Substitutions in a nanobody and their predicted effects

The target is the protein required for attachment to host cells, from Rhodobacterales.

Target sequence: MKPVRTLVLIANEKEARLLMNDGAGKGLAELSHFDKATETRYADTPGRSQAAPGAARHGYERPTSEREQNREAFARDVLKITGDAWAAGGYDRFVLSAPPAMLGALRDAMPADLGHALAFDLNKDLLGVAVADLPRHFEDVIVF

Starting nanobody, numbered sequentially: EVQLVESGGGLVQAGGSLRLSCVASGITSSLYSMAWYRQPPGNERDWVATISQGSKFYADSVKGRFTVSRDNAKNTLYLQMNSLEPEDTATYYCWDKINLIWGQGTLVTVSS

Structure prediction before any mutation:
């Protein structure tokens, strides 16, 4: 009998950890850990970004838009690496945990093959959890 | 263990409707993340729809015509199929994405 192999992605807006489980009760093994490179070429130097009445040619809310753009870019980077691992690794299901905004960005950018394999997701930032403790966060659904 | 049993298939004329059911059973049965697939005669299984944690997703070929839903109290997944076309003829399967279990399938035949 072949064990079920699960690919697990833990992410927030700054970091991601890709892990695998090779059967019930076997725990999780980390495959990759990667940080968001700081895309600070735009420096958050206080500049004017502001709308004038009737002439909002430069009135965009750059900080909010920039954070959203950075989140979306990191989500794509994370999914590229995850998708490559999925394609190469012979996994049977995919599991994801991330805080709300990042979870949405990941689901929006998710390639179809990962989306079809996604067994469930948790709306939690688990980056601070030790690998040995991660399984208990899933125990109501999957035994790692 | 989880077992899935589909029902509700049959013969229907084009333009008609059917509602498929998939009843889940087992000690850890859950409708947490479920999908419908279909296998047209002589072809591969194709994804139709997914329901996961309240979110619903559909293949382009069925958007606007099919609706996936579930009743947790009855451990039942549904697929409401409206405006059926002959191309919808297939054996329909439910799929538990957590436990990786297929149902046995229910045949839908849409005559023109």
């Amino acid at each position: 009998m072949k064990p079920v192999r699960t690919l697990v992605l833990i992410a927030n807006e700054k970091e991601a950890r890709l892990l695998m489980n090779d059967g019930a009760g076997k725990g999780l093994a980390e495959l990759s850990h990667f940080d968001k490179a700081t895309e600070t070429r735009y420096a958050d130097t206080p500049g004017r970004s502001q709308a004038a009445p009737g002439a909002a040619r430069h009135g965009y809310e750059r900080p909010t838009s920039e954070r959203e753009q950075n989140r979306e870019a990191f989500a794509r980077d994370v999914l590229k690496i995850t998708g490559d691992a999925w394609a190469a690794g012979g996994y049977d299901r995919f599991v994801l945990s991330a805080p709300p905004a990042m979870l949405g960005a990941l689901r929006d950018a998710m390639p179809a093959d990962l989306g079809h394999a996604l067994a469930f997701d948790l709306n939690k930032d688990l980056l601070g959890v030790a690998v040995a403790d991660l399984p208990r966060h899933f125990e109501d659904v999957i035994v790692f | 263990e989880v077992q899935l049993v589909e029902s509700g298939g049959g013969l229907v004329q084009a333009g008609g409707s059917l509602r498929l059911s998939c009843v889940a059973s087992g000690i850890t049965s859950s409708l947490y993340s479920m999908a419908w697939y279909r296998q047209p005669p002589g072809n591969e299984r194709d994804w139709v729809a997914t329901i996961s944690q309240g979110s619903k997703f559909y293949a382009d070929s069925v958007k606007g015509r099919f609706t996936v839903s579930r009743d947790n109290a009855k451990n039942t997944l549904y697929l409401q199929m409206n405006s059926l076309e002959p191309e919808d003829t297939a054996t329909y399967y439910c799929w538990d994405k957590i436990n990786l279990i297929w149902g046995q399938g229910t045949l839908v035949t849409v005559s023109s």

All structures and binding outcomes here are computed predictions, not laboratory measurements.

1. Is predicted binding tighter, looser or the same with Y32N/S33K/L100Y? Prediction: Much looser. In the starting design, Tyr32 in CDR1 rests on target Phe120, Ser33 hydrogen-bonds to the backbone of target Ala119, and Leu100 in CDR3 lies against target Val4 and Asp92. The variant has no reliably modelled placement, and no one substitution can be blamed.

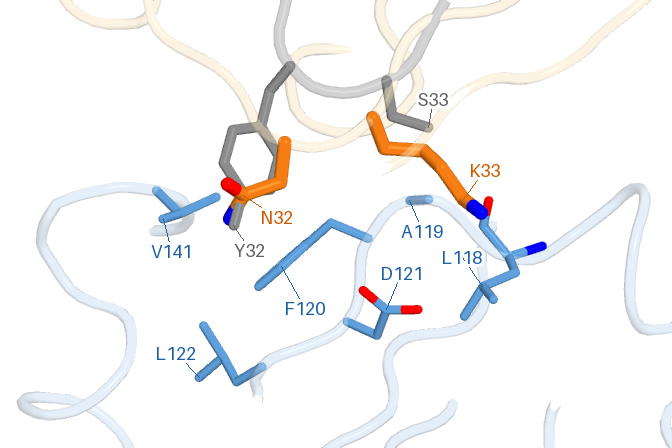
S33K and Y32N near target Ala119 and Phe120, with old side chains gray, new ones orange and target residues blue. In every panel, a dashed line is a polar contact in that particular model; the text follows the consensus of the predictions, so the two can differ.

2. In which direction does I98L push modelled binding? Prediction: Sharply downward. Ile98 in CDR3 nestles against target Ala119, Val141 and Ile142, while its backbone bonds to target Arg93. With leucine, the complex becomes uncertain. Both side chains are hydrophobic and equal in size, so the position of the branch probably matters.

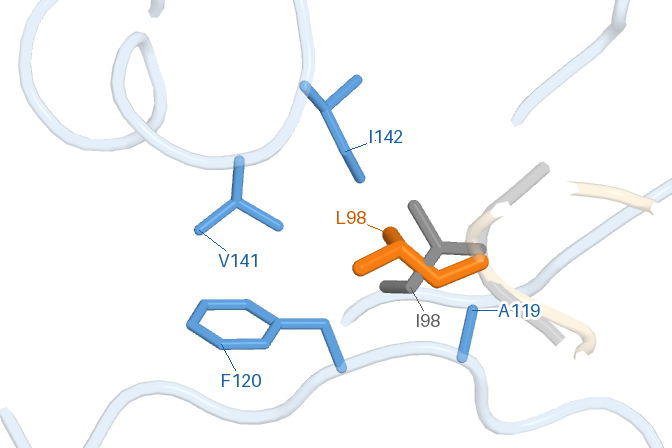
I98L beside target Ala119, Val141 and Ile142.

3. Is F57L expected to strengthen or weaken binding? Prediction: Strengthen it. Phe57 in CDR2 leans on target Arg107, whereas Leu57 has no consistent partner, and the binder's Gln53 also loses its bond to the backbone of target Asp121. These losses do not explain the gain. The variant becomes the best design so far.

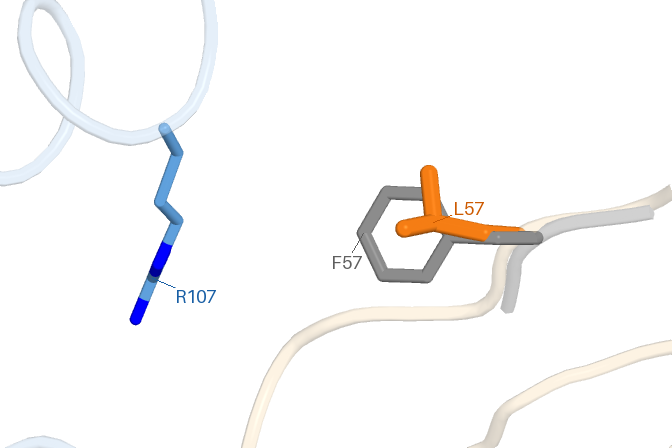
F57L beside target Arg107.

4. Does K97N make this a weaker binder in the model? Prediction: Yes, far weaker. Lys97 in CDR3 hydrogen-bonds to the backbone of target Gly115, His116 and Leu118, around the end of a helix, where exposed carbonyls suit a positive charge. With asparagine, no dependable binding arrangement emerges. The shorter, neutral side chain presumably cannot replace that anchor in this design.

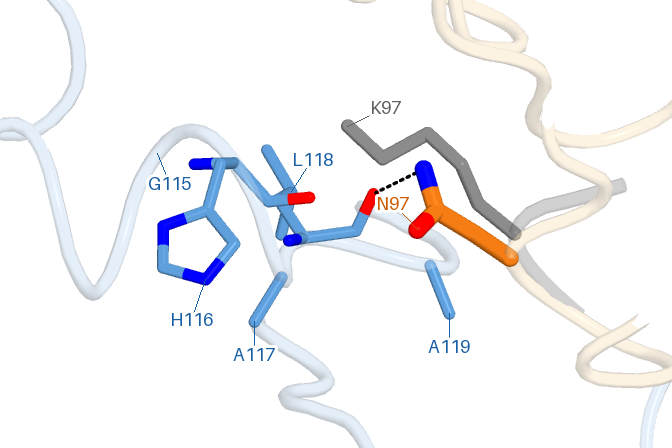
K97N near target Gly115, His116 and Leu118.

5. Would G54F be a step backward? Prediction: Yes, binding worsens. Gly54 in CDR2 makes no lasting contact, while the phenylalanine ring reaches target Arg107 and Asp121. Added contact is not enough here, perhaps because the loop accommodates the ring poorly in this orientation.

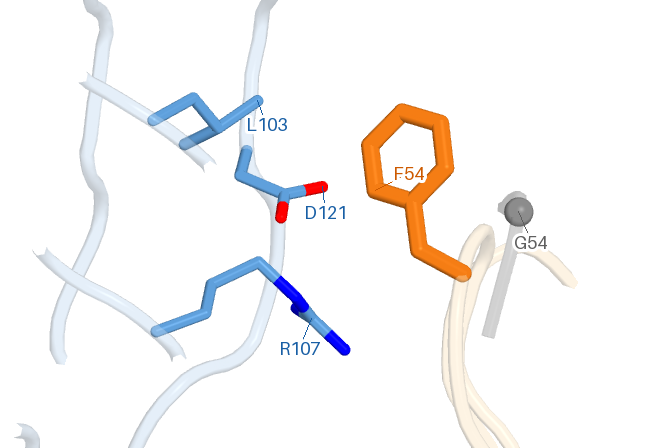
G54F among target Leu103, Arg107 and Asp121.

6. What is the verdict on S33R: tighter, looser or the same? Prediction: Much looser. Ser33 sits against target Ala119 and bonds to its backbone. Arginine leaves the binder without a credible docked position, suggesting there is too little room for a long, charged side chain.

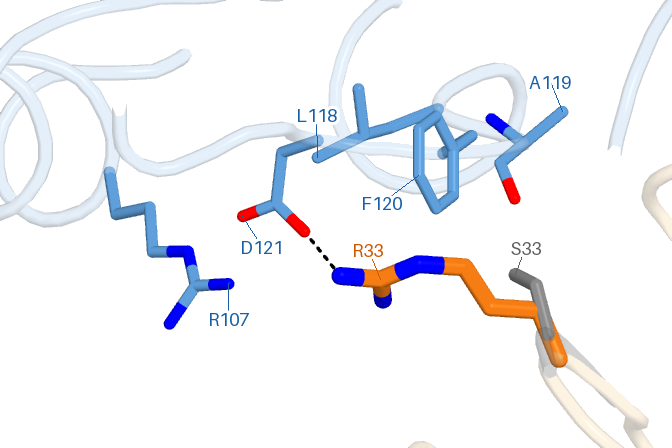
S33R near target Leu118, Ala119 and Phe120.

7. Which way does S29R/G54F/K97N move predicted binding? Prediction: Upward. The binder settles differently on the target. Arg29 in CDR1 bonds to the backbone of target Asp140, where serine had no regular contact. Phe54, replacing the unengaged glycine, lies against target Leu103, Asp121, Leu122 and Asn123, and its backbone bonds to Arg107 and Asp121. Asn97 trades lysine's hydrogen bonds for packing against target Leu118 and Ala119. In the framework, Tyr37 gains a bond to target His116, and Trp47 meets target Ala112 and Gly115. G54F and K97N each hurt alone, so the benefit seems to depend on the combination and its new orientation. All three substitutions carry forward.

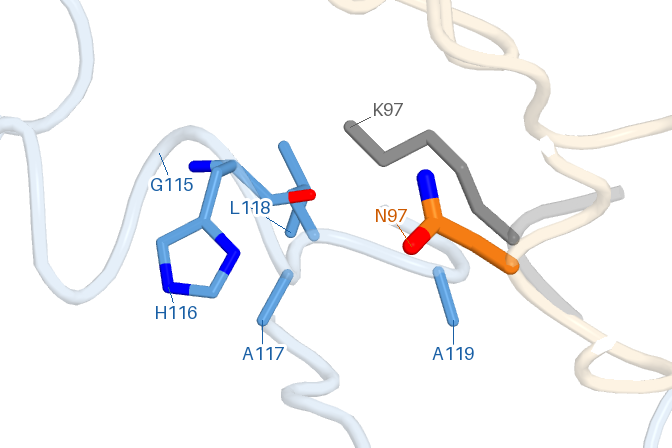
K97N beside target residues Gly115 through Ala119.

8. Should L57I strengthen or weaken computed binding? Prediction: Weaken it. In the shifted complex, Leu57 touches target Met110, Gly115 and Leu118. Isoleucine keeps Met110 and Gly115 but exchanges Leu118 for Arg107. Branching closer to the backbone may fit this hydrophobic patch less well.

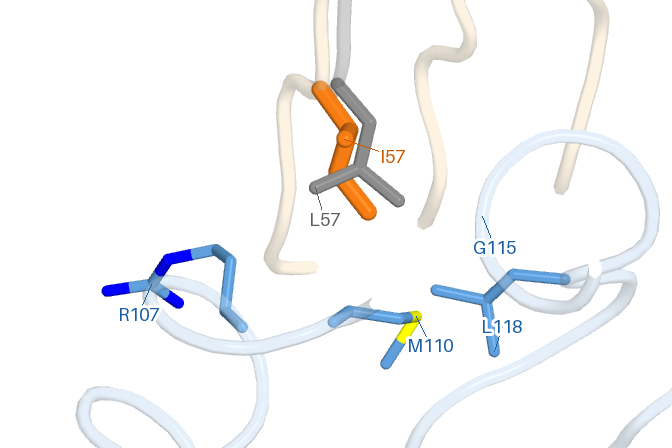
L57I among target Arg107, Met110, Gly115 and Leu118.

9. Does Q53L leave a weaker binder? Prediction: Yes, much weaker. Gln53 in CDR2 rests on target Phe120 and bonds through its backbone to target Asp121. Leucine does the same, so the contacts do not account for the drop.

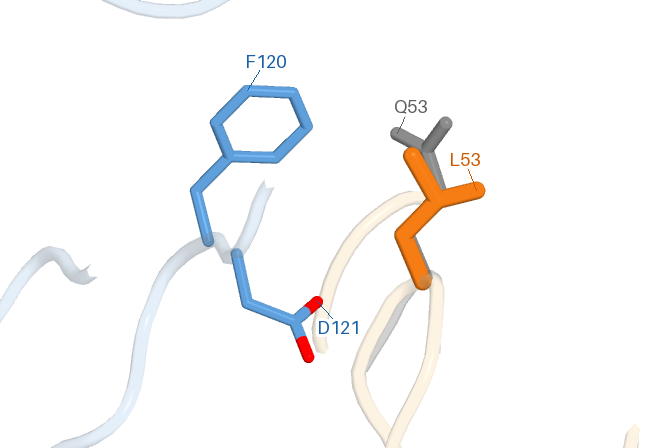
Q53L beside target Phe120 and Asp121.

10. Would T50L/F54N/I98Y set the design back? Prediction: Yes, binding worsens greatly. Leu50 in CDR2 touches target Leu118 but cannot make threonine's hydrogen bond to the backbone of target Gly115. Asn54 adds a bond to target Asp121 but gives up the ring's contacts with Leu122 and Asn123. Tyr98 keeps the backbone bond to target Arg93 yet loses Ala119, Val141 and Ile142. Binder Ser33 gains a backbone bond, while Tyr37, Trp47 and Ser52 lose contacts. Poorer packing is a plausible cause, though the substitutions cannot be judged separately.

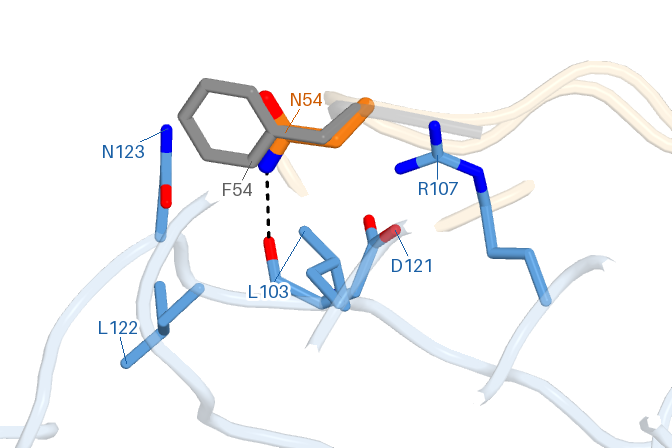
F54N near target Leu103, Asp121, Leu122 and Asn123.

11. Is binding tighter, looser or the same with F54Y? Prediction: About the same. Tyrosine preserves phenylalanine's contacts with target Leu103, Arg107 and Asp121 through Asn123, although binder Ile98 slips off target Ile142. The added hydroxyl appears tolerated but finds no hydrogen-bond partner on the target. Phe54 stays.

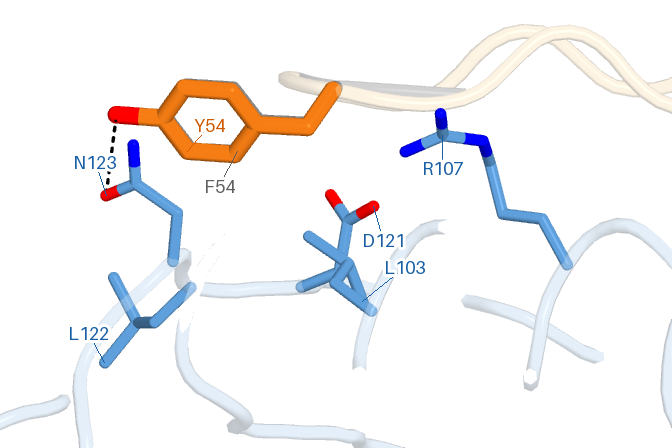
F54Y near target Leu103, Arg107 and Asp121 through Asn123.

12. Where does L100N take modelled binding? Prediction: Downward. Leu100 covers target Val4 and Asp92, while polar asparagine holds on to neither. Binder Ser52 and Asn97 also lose target Leu118, and Ile98 loses its bond to target Arg93. The leucine may help hold CDR3 in place.

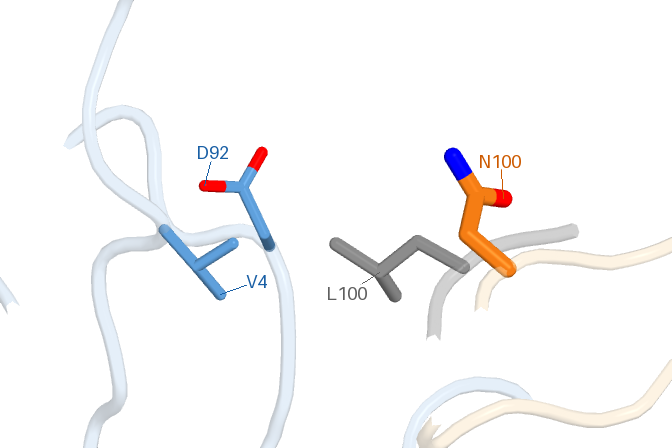
L100N beside target Val4 and Asp92.

13. Is S33D/S55H/N97L expected to strengthen or weaken binding? Prediction: Weaken it greatly. In the best design so far, Ser33 bonds to the backbone of target Leu118 and touches Ala119, Ser55 in CDR2 contacts target Arg107 and bonds to Asp121, and Asn97 lies against target Leu118 and Ala119. The variant cannot be placed with confidence. Crowding at position 33 would fit the earlier results, but any of the substitutions could be responsible.

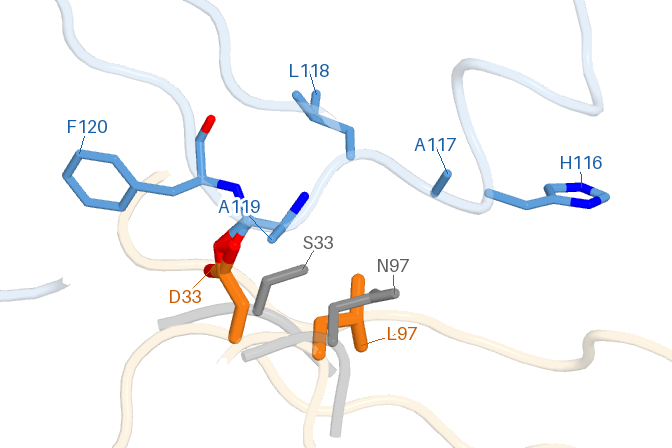
N97L and S33D near target residues His116 through Phe120.

14. Does Q53I/F54I/L57M yield a weaker binder? Prediction: Yes, by a wide margin. Ile53 stays on target Phe120 but loses the backbone bond to Asp121. Ile54 keeps the ring's packing partners but loses the backbone bond to target Arg107. Met57 retains target Met110 and Gly115 but not Leu118. Binder Tyr32, Ser52 and Asn97 shed contacts too. Together, these CDR2 substitutions seem to loosen the fit along the target strand.

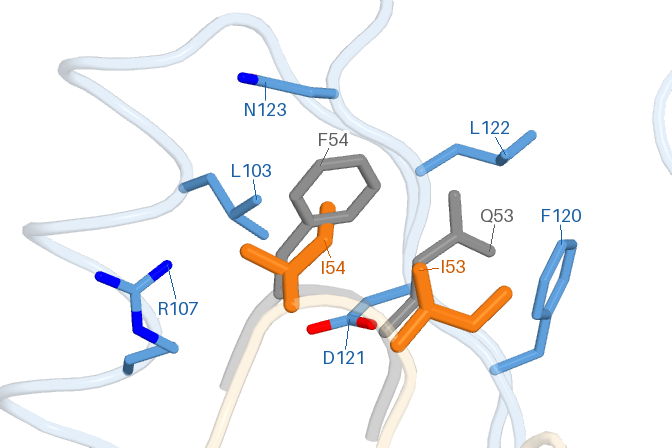
F54I and Q53I near target Leu103, Arg107 and Phe120 through Asn123.

15. Would S33G be a step backward? Prediction: No, a large step forward. Serine's bond to the backbone of target Leu118 gives way to a backbone-to-backbone bond between Gly33 and target Ala119. Binder Thr50 gains contacts with target His116 and Leu118, and Leu57 reaches target Arg107, though Ile98 loses target Ile142. Removing the side chain probably lets the main chains approach more closely, consistent with the poor showing of every variant with a larger residue here. The substitution is kept.

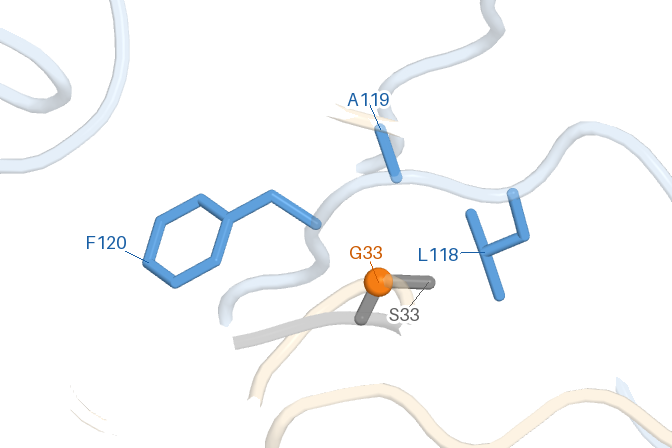
S33G beside target Leu118, Ala119 and Phe120.

The best design overall carries S29R/S33G/G54F/F57L/K97N. It has a confidently modelled interface and is predicted to bind far better than the starting nanobody.

Final sequence: EVQLVESGGGLVQAGGSLRLSCVASGITRSLYGMAWYRQPPGNERDWVATISQFSKLYADSVKGRFTVSRDNAKNTLYLQMNSLEPEDTATYYCWDNINLIWGQGTLVTVSS

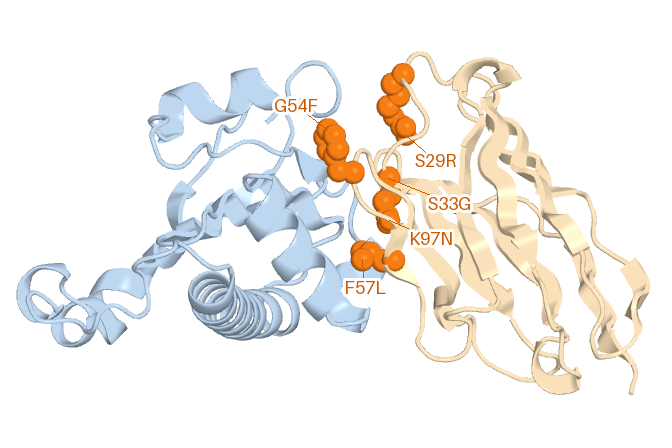
The final complex, with the target pale blue, the binder pale orange and side chains that differ from the start as orange spheres.

Against this target, the predictions favor a close fit along His116 through Asn123, with many hydrogen bonds to the target's backbone. On the binder, that means glycine at 33, glutamine at 53 and an aromatic ring, phenylalanine or tyrosine, at 54. Phe54 and Asn97 help only as part of the combination with Arg29, which itself has no steady contact in the final complex.

The favored hydrophobic side chains are specific: Leu57 against target Met110 and Leu118, Ile98 against target Ala119 and Val141, and Leu100 against target Val4. Binder Tyr32, Tyr37, Trp47, Thr50, Ser52 and Ser55 complete the interface, though none is tested alone. The predictions argue against bulky or charged residues at 33, leucine at 53 and asparagine at 100, and against treating leucine and isoleucine as interchangeable at 57 or 98.